# Reading the interface between a minibinder and the CapF C-terminal domain

The starting design was an 89-residue minibinder that met its target, a capsular polysaccharide assembling protein CapF C-terminal domain-containing protein, with three helices and a loop. All structures and binding outcomes here were computed, not measured.

Target sequence: MDFKKIQPEYTDDRGKIVDILERVETDCVTLITSKKGARRGDHYHKKSLQYLYVLSGRLQLLTQMSGEKTLQTTIESGHMVSTPPWESHAFIAIDDSTMIVLTRGPRGGSTYEDDTYRLSEPLSIQTSEVGGSEGIGEVNE

Starting binder: SRERRIARLQRRLHERLVAPNQEEVEEAAEGVPPEDREGFRQRMRRERRERMMRGEYSEREQRQFDLLDAFRAALEGGDLAEAERLAYQ

Predicted starting complex, target first:
Amino acid sequence: MDFKKIQPEYTDDRGKIVDILERVETDCVTLITSKKGARRGDHYHKKSLQYLYVLSGRLQLLTQMSGEKTLQTTIESGHMVSTPPWESHAFIAIDDSTMIVLTRGPRGGSTYEDDTYRLSEPLSIQTSEVGGSEGIGEVNE
Amino acid sequence: SRERRIARLQRRLHERLVAPNQEEVEEAAEGVPPEDREGFRQRMRRERRERMMRGEYSEREQRQFDLLDAFRAALEGGDLAEAERLAYQ
């Protein structure tokens, strides 16, 4: 999966100015804080899509597009990631973390939960022999 | 247990979806020099993600989503026989 390291637009003695996203339609902006070890997600959406920006901390991001293997990467402060509809995702806080999430589509109250499809098993990366539920080519032996 | 059976069926359904996607990628990569094929596959994955962020789905993708929907509906209705049919058909 791809993520982007967002660079400051301007930096001086007072600090930095960062343009996180430009020309993106958004229905909701959400702040999420997670304590070290917290796990969120293990679901996908059919209509909602999200852009996630890490303000602070580090997280493991697991993603799985339908018909593909589960991928894992580490994201940290300044990284931007997107999760389209039909892509399953989970976040595991490596340390105390804060993210800003921009959502296009159903968000807030029951409309978000109505568009949230939980997985029967948590996403996982398997080593050679297992590869979690979708593992590295050996998930269904 | 019921939970283990459901997990097995979901893994089987995923395998059914993976093989056609892999074949498509490998066919597209045949015209690419071997040393460049992994980079090509990564670009294809990135392009697929970008299309999906725009709400653009191929016919194959739509069929895969329809199958996943049918499988989830069968599980929610308690119809494990139908879920199994979908995973192995």
């Amino acid at each position: 999966m791809d993520f982007k390291k967002i660079q400051p637009e301007y930096t001086d003695d007072r600090g930095k100015i960062v343009d996180i996203l430009e020309r993106v339609e958004t229905d909701c902006v959400t702040l999420i804080t997670s304590k070290k070890g917290a796990r969120r997600g293990d679901h996908y959406h059919k209509k909602s899509l999200q852009y996630l920006y890490v303000l602070s901390g580090r997280l493991q991001l697991l993603t799985q597009m339908s018909g593909e293997k589960t991928l894992q990467t580490t994201i940290e402060s300044g990284h931007m990631v997107s999760t389209p509809p039909w892509e399953s995702h989970a976040f595991i806080a490596i340390d105390d973390s804060t993210m800003i999430v921009l959502t296009r589509g159903p968000r807030g109250g029951s409309t978000y939960e109505d568009d949230t499809y939980r997985l029967s098993e948590p996403l996982s990366i398997q080593t050679s022999e297992v590869g979690g539920s979708e593992g590295i080519g050996e998930v269904n032996e | 247990s019921r939970e283990r059976r459901i997990a097995r069926l979901q893994r089987r359904l995923h395998e059914r979806l993976v093989a056609p996607n892999q074949e498509e990628v490998e066919e597209a990569a045949e015209g690419v020099p071997p040393e460049d094929r992994e980079g090509f596959r990564q670009r294809m994955r990135r392009e697929r993600r970008e299309r999906m962020m725009r709400g653009e789905y191929s016919e194959r993708e739509q069929r895969q989503f329809d199958l996943l929907d049918a499988f989830r509906a069968a599980l929610e209705g308690g119809d494990l026989a139908e879920a199994e049919r979908l995973a192995y058909q």

Helix 1 reached from target Ser120 and Glu121 to the target's Ser66–Glu68 loop. Helix 2 set Met52 and Met53 against a largely nonpolar patch around target Pro84, with Arg48 and Arg49 forming salt bridges nearby. Binder Tyr57, Phe65 and Leu68 gathered around target Trp86, while binder Asp69 paired with target Lys46.

Each candidate was built from, and compared with, the best design so far, called the working design.

## 1. M52F and R72F

With M52F and R72F, predicted binding deteriorated relative to the starting design. Binder Phe52 kept methionine's contacts with target Met65 and Pro84 and added Trp86. Binder Arg72, in helix 3, had lain against target Tyr117 and hydrogen bonded to Tyr44 and the Arg118 backbone; phenylalanine only rested against Tyr44. Losing those polar contacts may have outweighed the added packing, though neither substitution was tested alone.

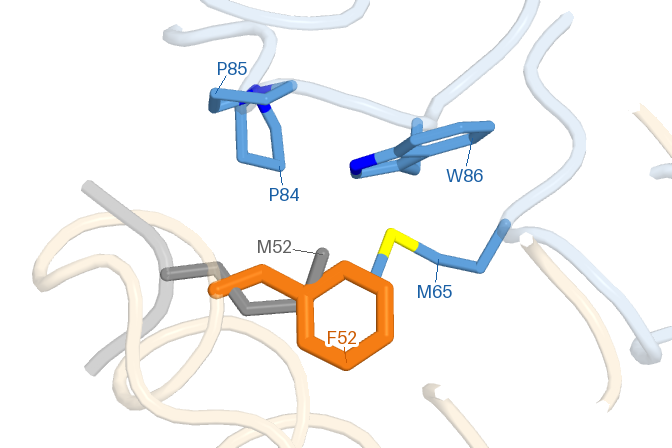
M52F beside target Met65, Pro84 and Trp86, with the old side chain gray, the new one orange and target residues blue. The close-ups each come from a single predicted structure, whose polar contacts are dashed; only those that persist from model to model count as bonds in the text.

## 2. I6Q and F65L

Against the working design, I6Q with F65L was predicted to be far weaker. No reliable bound arrangement emerged. Binder Ile6 had made no consistent contact, whereas Phe65 had touched target Ser66 and Trp86. Leucine offers less flat surface to a tryptophan ring, which made it the more obvious suspect without establishing it as the cause.

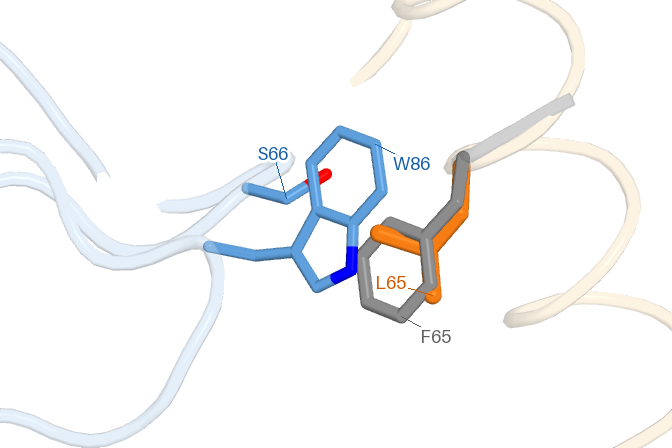
F65L near target Ser66 and Trp86.

## 3. Q10Y, Q22R and F65L

Predicted affinity fell sharply following Q10Y, Q22R and F65L. Again the complex could not be modelled with confidence. Binder Gln10 had hydrogen bonded to target Ser120, a job a bulky tyrosine might not manage from the same spot, and Gln22 had only grazed target Lys69. F65L had now appeared in two large losses, but always in company.

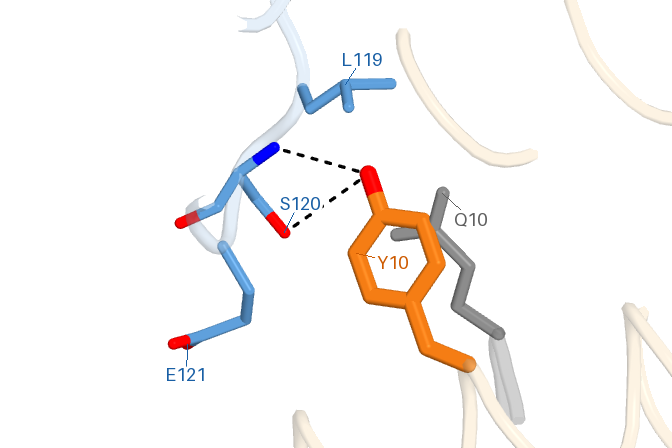
Q10Y beside target Leu119, Ser120 and Glu121.

## 4. R11H and N21H

With R11H and N21H present, the binder's modelled hold loosened greatly. Its placement became uncertain. In helix 1, Arg11 had formed a salt bridge with target Glu121, and Asn21 had hydrogen bonded to the target's Gly67 backbone. Histidine is shorter than arginine and mostly neutral, so the pair may have disturbed both anchors together.

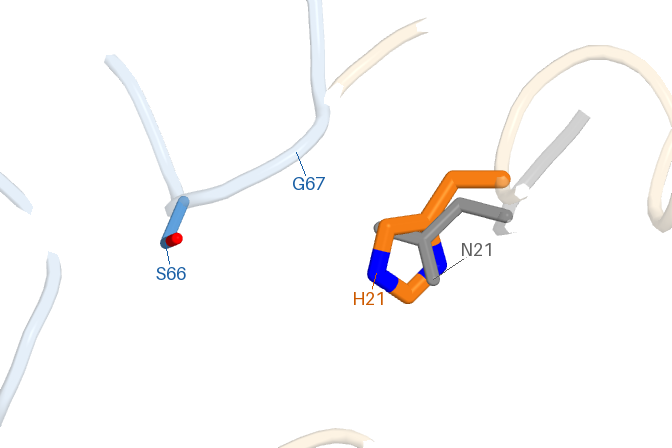
N21H near target Ser66 and Gly67.

## 5. H14R and V18L

With H14R and V18L, the binder was predicted to grip about as well as before. Binder His14 had hydrogen bonded to the target's Glu68 backbone, while arginine found no lasting partner. Binder Leu18 leaned on target Glu68 where valine had met Gly67, and binder Leu68 lost target Tyr44. The histidine's bond thus appeared dispensable in this combination, and the working design stayed unchanged.

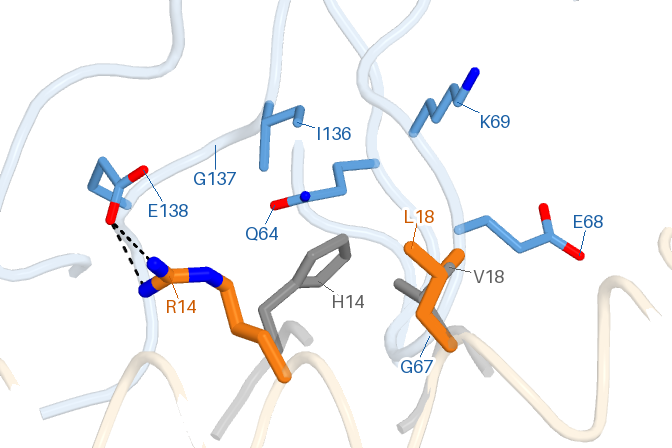
H14R and V18L near target Gln64, Gly67, Glu68 and Lys69.

## 6. R12E and F65M

For R12E with F65M, computed binding deteriorated badly. There was no dependable complex to inspect. Binder Arg12 had lacked a regular target contact, but reversing its charge could have affected the helix or its attraction to acidic target residues nearby. Methionine also removed the binder's ring beside target Trp86. These effects could not be separated.

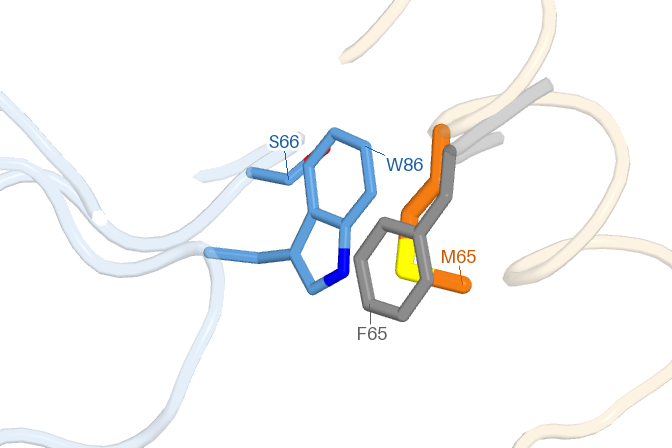
F65M near target Ser66 and Trp86.

## 7. R49Q, M52R and Y57A

R49Q, M52R and Y57A together came out far weaker in the prediction. No convincing placement was found. Binder Arg49 had bonded to the target's Ser82 backbone and paired with Glu87, and glutamine cannot form that salt bridge. M52R put a charge where the binder had met target Met65 and Pro84, and Y57A removed a ring from target Trp86. Any of these could have contributed.

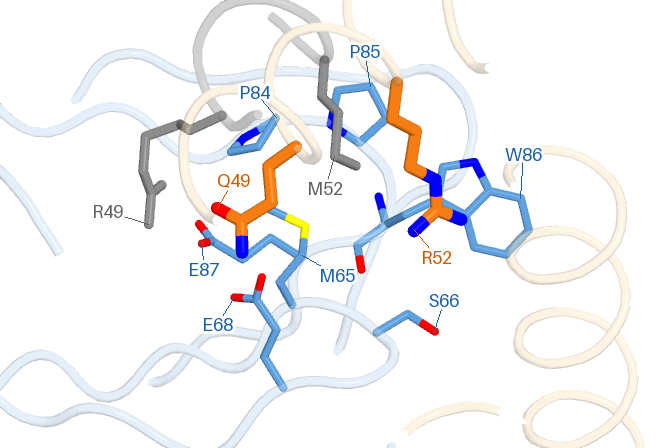
R49Q and M52R laid onto the earlier design's pose, near target Met65, Pro84, Trp86 and Glu87.

## 8. N21Y, M52A and L68M

Predicted affinity increased following N21Y, M52A and L68M. Binder Tyr21 traded asparagine's contacts with target Gly67 for packing and a hydrogen bond with Glu68. Binder Ala52 kept target Pro84 but released Met65, and binder Met68 met target Tyr44 and Trp86 as leucine had.

Elsewhere, binder Tyr57 gained a hydrogen bond to the target's Pro85 backbone, while Arg49 lost target Pro84 and Phe65 lost target Ser66. Perhaps the small alanine let the binder settle differently, but the gain belonged to the trio. All three were carried into the working design.

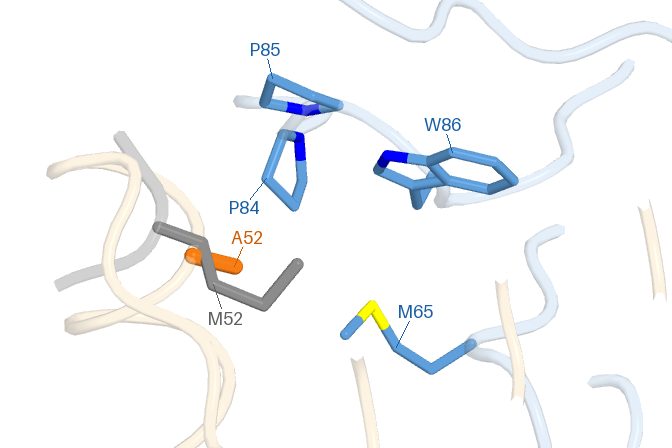
M52A beside target Met65, Pro84, Pro85 and Trp86.

## 9. F65M and R72D

With F65M and R72D in place, the modelled hold stayed about the same. Binder Met65 still touched target Trp86, although binder Tyr57 lost target Trp86 and Pro85. Binder Asp72 gave up arginine's bond to the target's Arg118 backbone, kept Tyr117, and gained a hydrogen bond to Tyr44 and a salt bridge with Lys46.

Those polar contacts may have offset the losses. Unlike in candidate 6, F65M was tolerated, so a ring there was not always required. Neither substitution was kept.

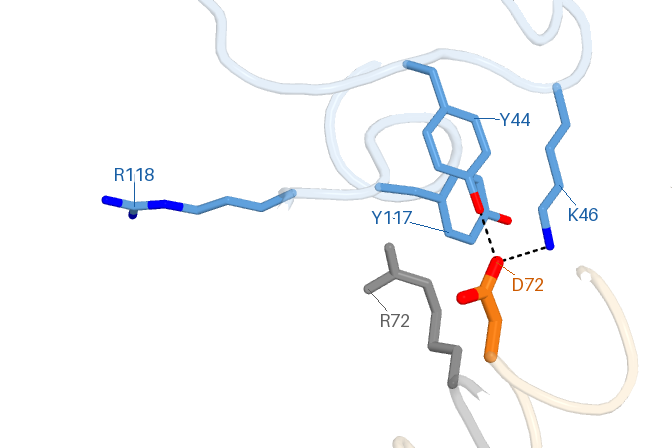
R72D among target Tyr44, Lys46, Tyr117 and Arg118.

## 10. H14V and M53R

With H14V and M53R, the binder was predicted to grip worse. It also docked differently. Binder Met53 had nestled among target Leu49, Tyr51, Ser82 and Pro84, whereas Arg53 bonded through its backbone to target Thr111. Binder Val14 now met target Leu49 and Pro84, far from histidine's partners Gln64 and Glu68. A plausible reading is that the greasy patch would not accept a charge.

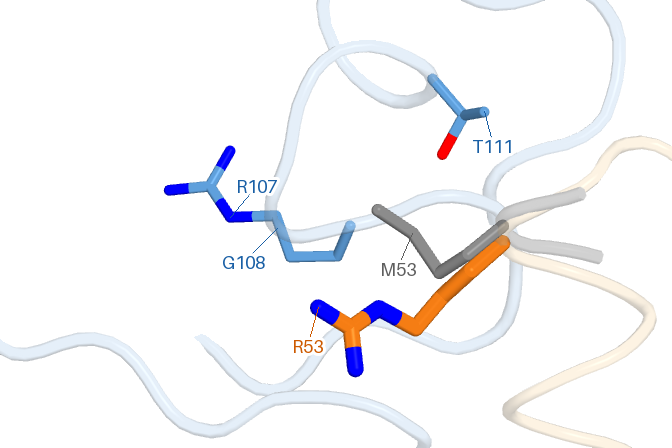
M53R near target Arg107, Gly108 and Thr111, with the old binder laid onto the variant's pose.

## 11. R46Y and R72Y

For R46Y with R72Y, predicted binding declined. Binder Arg46 had formed a salt bridge with target Asp2, which tyrosine reduced to simple packing. Binder Tyr72 left target Tyr117 and Arg118 for Tyr44, much as phenylalanine had, and binder Tyr57 lost target Trp86. Both rings tried at binder position 72 thus accompanied losses, suggesting a preference for charged side chains there.

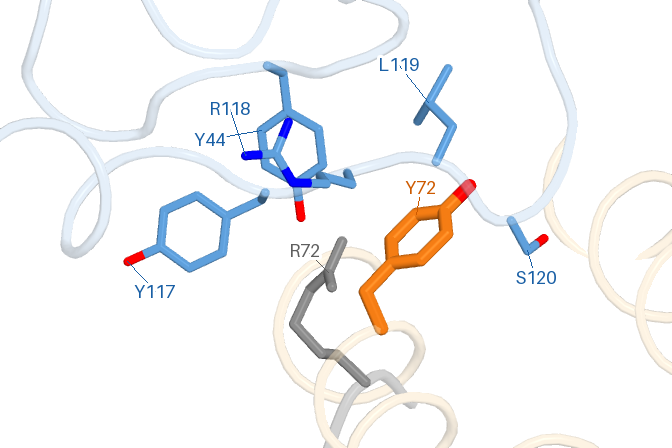
R72Y near target Tyr44, Tyr117 and Arg118.

## 12. L17W, R46W and F65P

Against the working design, L17W, R46W and F65P were computed to be far weaker. The binder had no trustworthy position on the target. Binder Leu17 had only brushed target Ser66 and Gly67, and R46W removed the charge facing target Asp2. Proline, lacking a backbone NH, may have distorted helix 3 just where it met target Trp86.

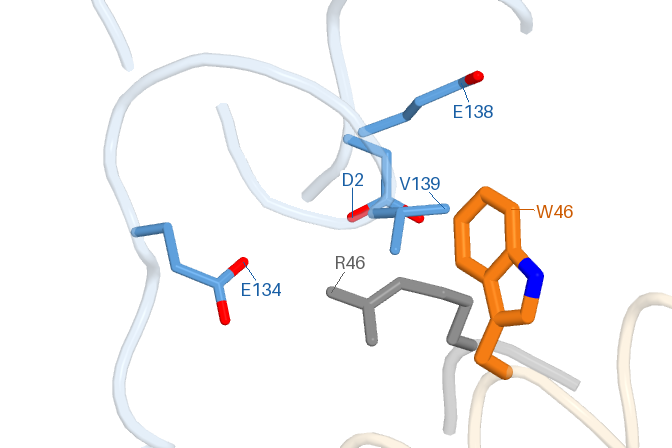
R46W laid onto the earlier design's pose, near target Asp2, Glu134, Glu138 and Val139.

## 13. E38T and R48H

Predicted affinity dropped steeply following E38T and R48H. Binder position 38 made no consistent contact either way. Binder Arg48 had touched target Met65, bonded to the Ser66 backbone and formed a salt bridge with Glu68. Histidine kept Met65 and hydrogen bonded to Glu68, but lost the backbone bond and the salt bridge. Arginine's reach and charge probably mattered, although threonine may also have destabilized helix 2.

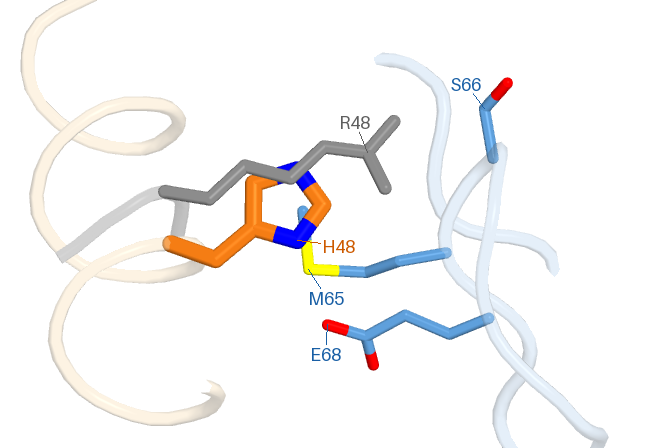
R48H beside target Met65, Ser66 and Glu68.

## 14. L17F and R45Y

With L17F and R45Y present, the predicted hold loosened. Before and after, binder position 17 only skimmed target Gly67 and position 45 only skimmed target Glu68. The clearer changes lay elsewhere: helix 3 gained contacts, but binder Ala7 and Arg11 lost target Glu121, and Tyr21 lost its hydrogen bond to target Glu68. The rings may have nudged helix 1 out of place.

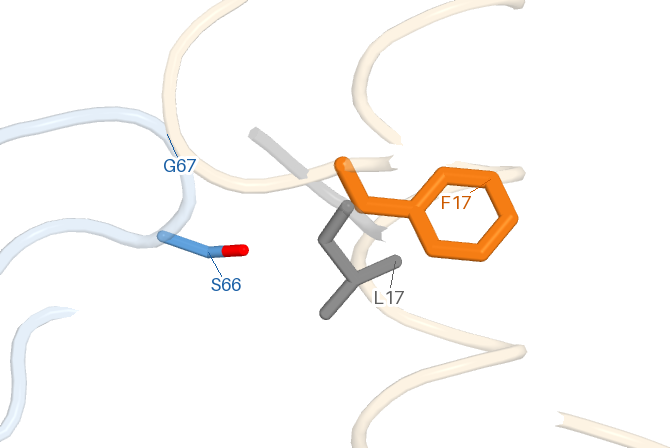
L17F near target Ser66 and Gly67.

## 15. I6A and Q10E

With I6A and Q10E, the binder was predicted to grip better. Binder position 6 remained at the fringe of target Ser120. Binder Gln10 had hydrogen bonded to that serine, while Glu10 packed against it and bonded to both its side chain and backbone. Binder Arg11 also drew against target Glu121.

A carboxylate can accept bonds from a hydroxyl and a backbone NH together, a likely explanation, though I6A may have helped. Both joined the working design.

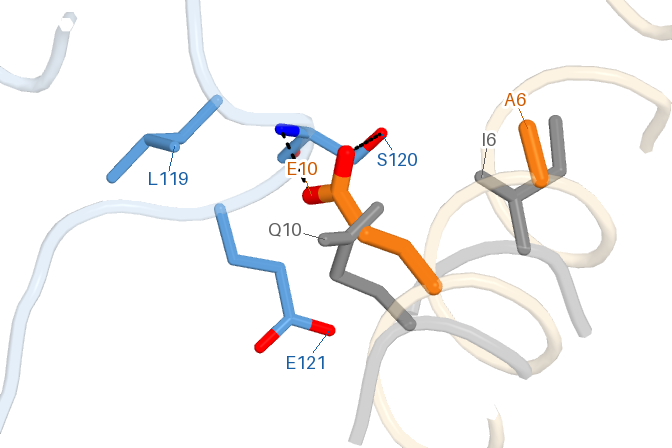
Q10E and I6A beside target Leu119, Ser120 and Glu121.

## 16. Q22Y and R49M

For Q22Y with R49M, predicted binding deteriorated severely. The modelling settled on no credible complex. Binder Gln22 had no regular partner, but Arg49 had paired with target Asp2 and Glu87, touched Met65 and bonded to the Ser82 backbone. Methionine offers length without charge or hydrogen bond donors. Together with candidate 7, this suggested that arginine's charged tip mattered.

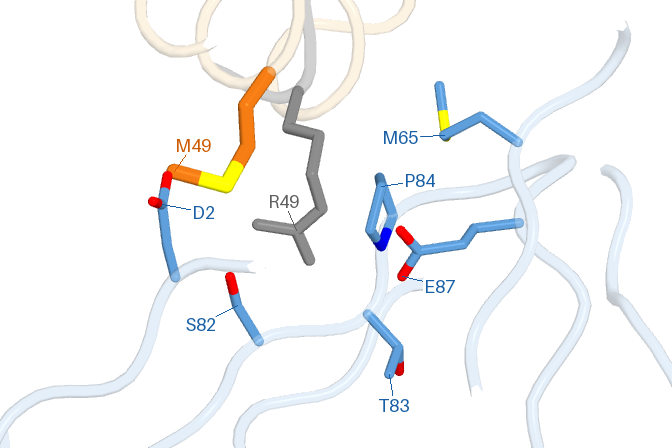
R49M laid onto the earlier design's pose, near target Asp2, Met65, Ser82 and Glu87.

## 17. E24M and E61D

Against the working design, E24M with E61D was predicted to be stronger. Neither binder position, in helices 1 and 3 respectively, contacted the target consistently before or after. The only addition was binder Gln64 resting against target Ser66, so the contacts did not really explain the gain. Both substitutions were kept.

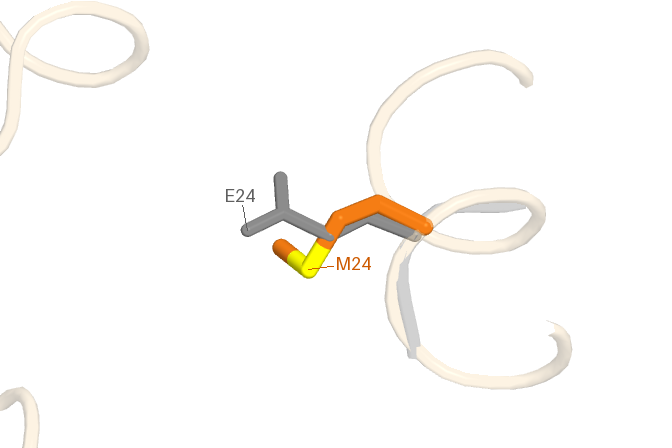
E24M, with no target residue close enough to be drawn.

## The final design

Candidate 17 was the best overall, carrying I6A, Q10E, N21Y, E24M, M52A, E61D and L68M. It was predicted to bind far better than the starting design, with a confidently modelled interface.

Final binder: SRERRAARLERRLHERLVAPYQEMVEEAAEGVPPEDREGFRQRMRRERRERAMRGEYSERDQRQFDLMDAFRAALEGGDLAEAERLAYQ

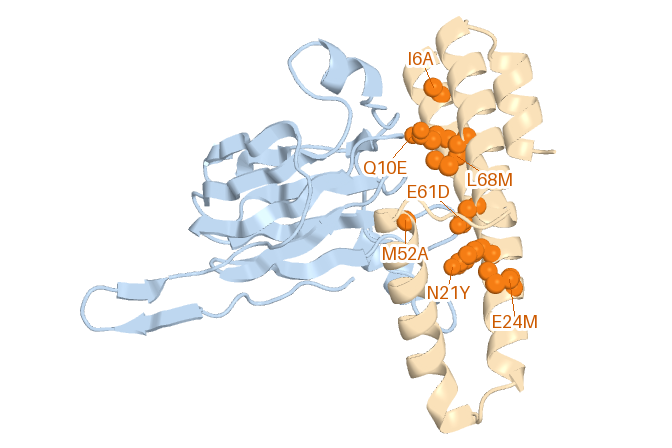
The whole final complex, with the target pale blue, the binder pale orange and side chains that differ from the start as orange spheres.

## What this target wants from a binder

Substitutions always came in groups, so these preferences are inferences. The predictions favored a nonpolar center: binder Met53 against target Leu49, Tyr51 and Pro84, a small Ala52 beside it, and binder Tyr57, Phe65 and Met68 around target Trp86.

Around that center, they favored long, positive side chains, with binder Arg11, Arg46, Arg48 and Arg49 facing target Glu121, Asp2, Glu68 and Glu87 respectively. They also favored binder Glu10 at target Ser120, Tyr21 at target Glu68 and Asp69 at target Lys46. Binder position 72 accommodated arginine or, alongside F65M, aspartate.

The predictions argued against removing those four arginines, putting a charge at binder position 52 or 53, adding rings at 17 or 72, and placing leucine or proline at 65.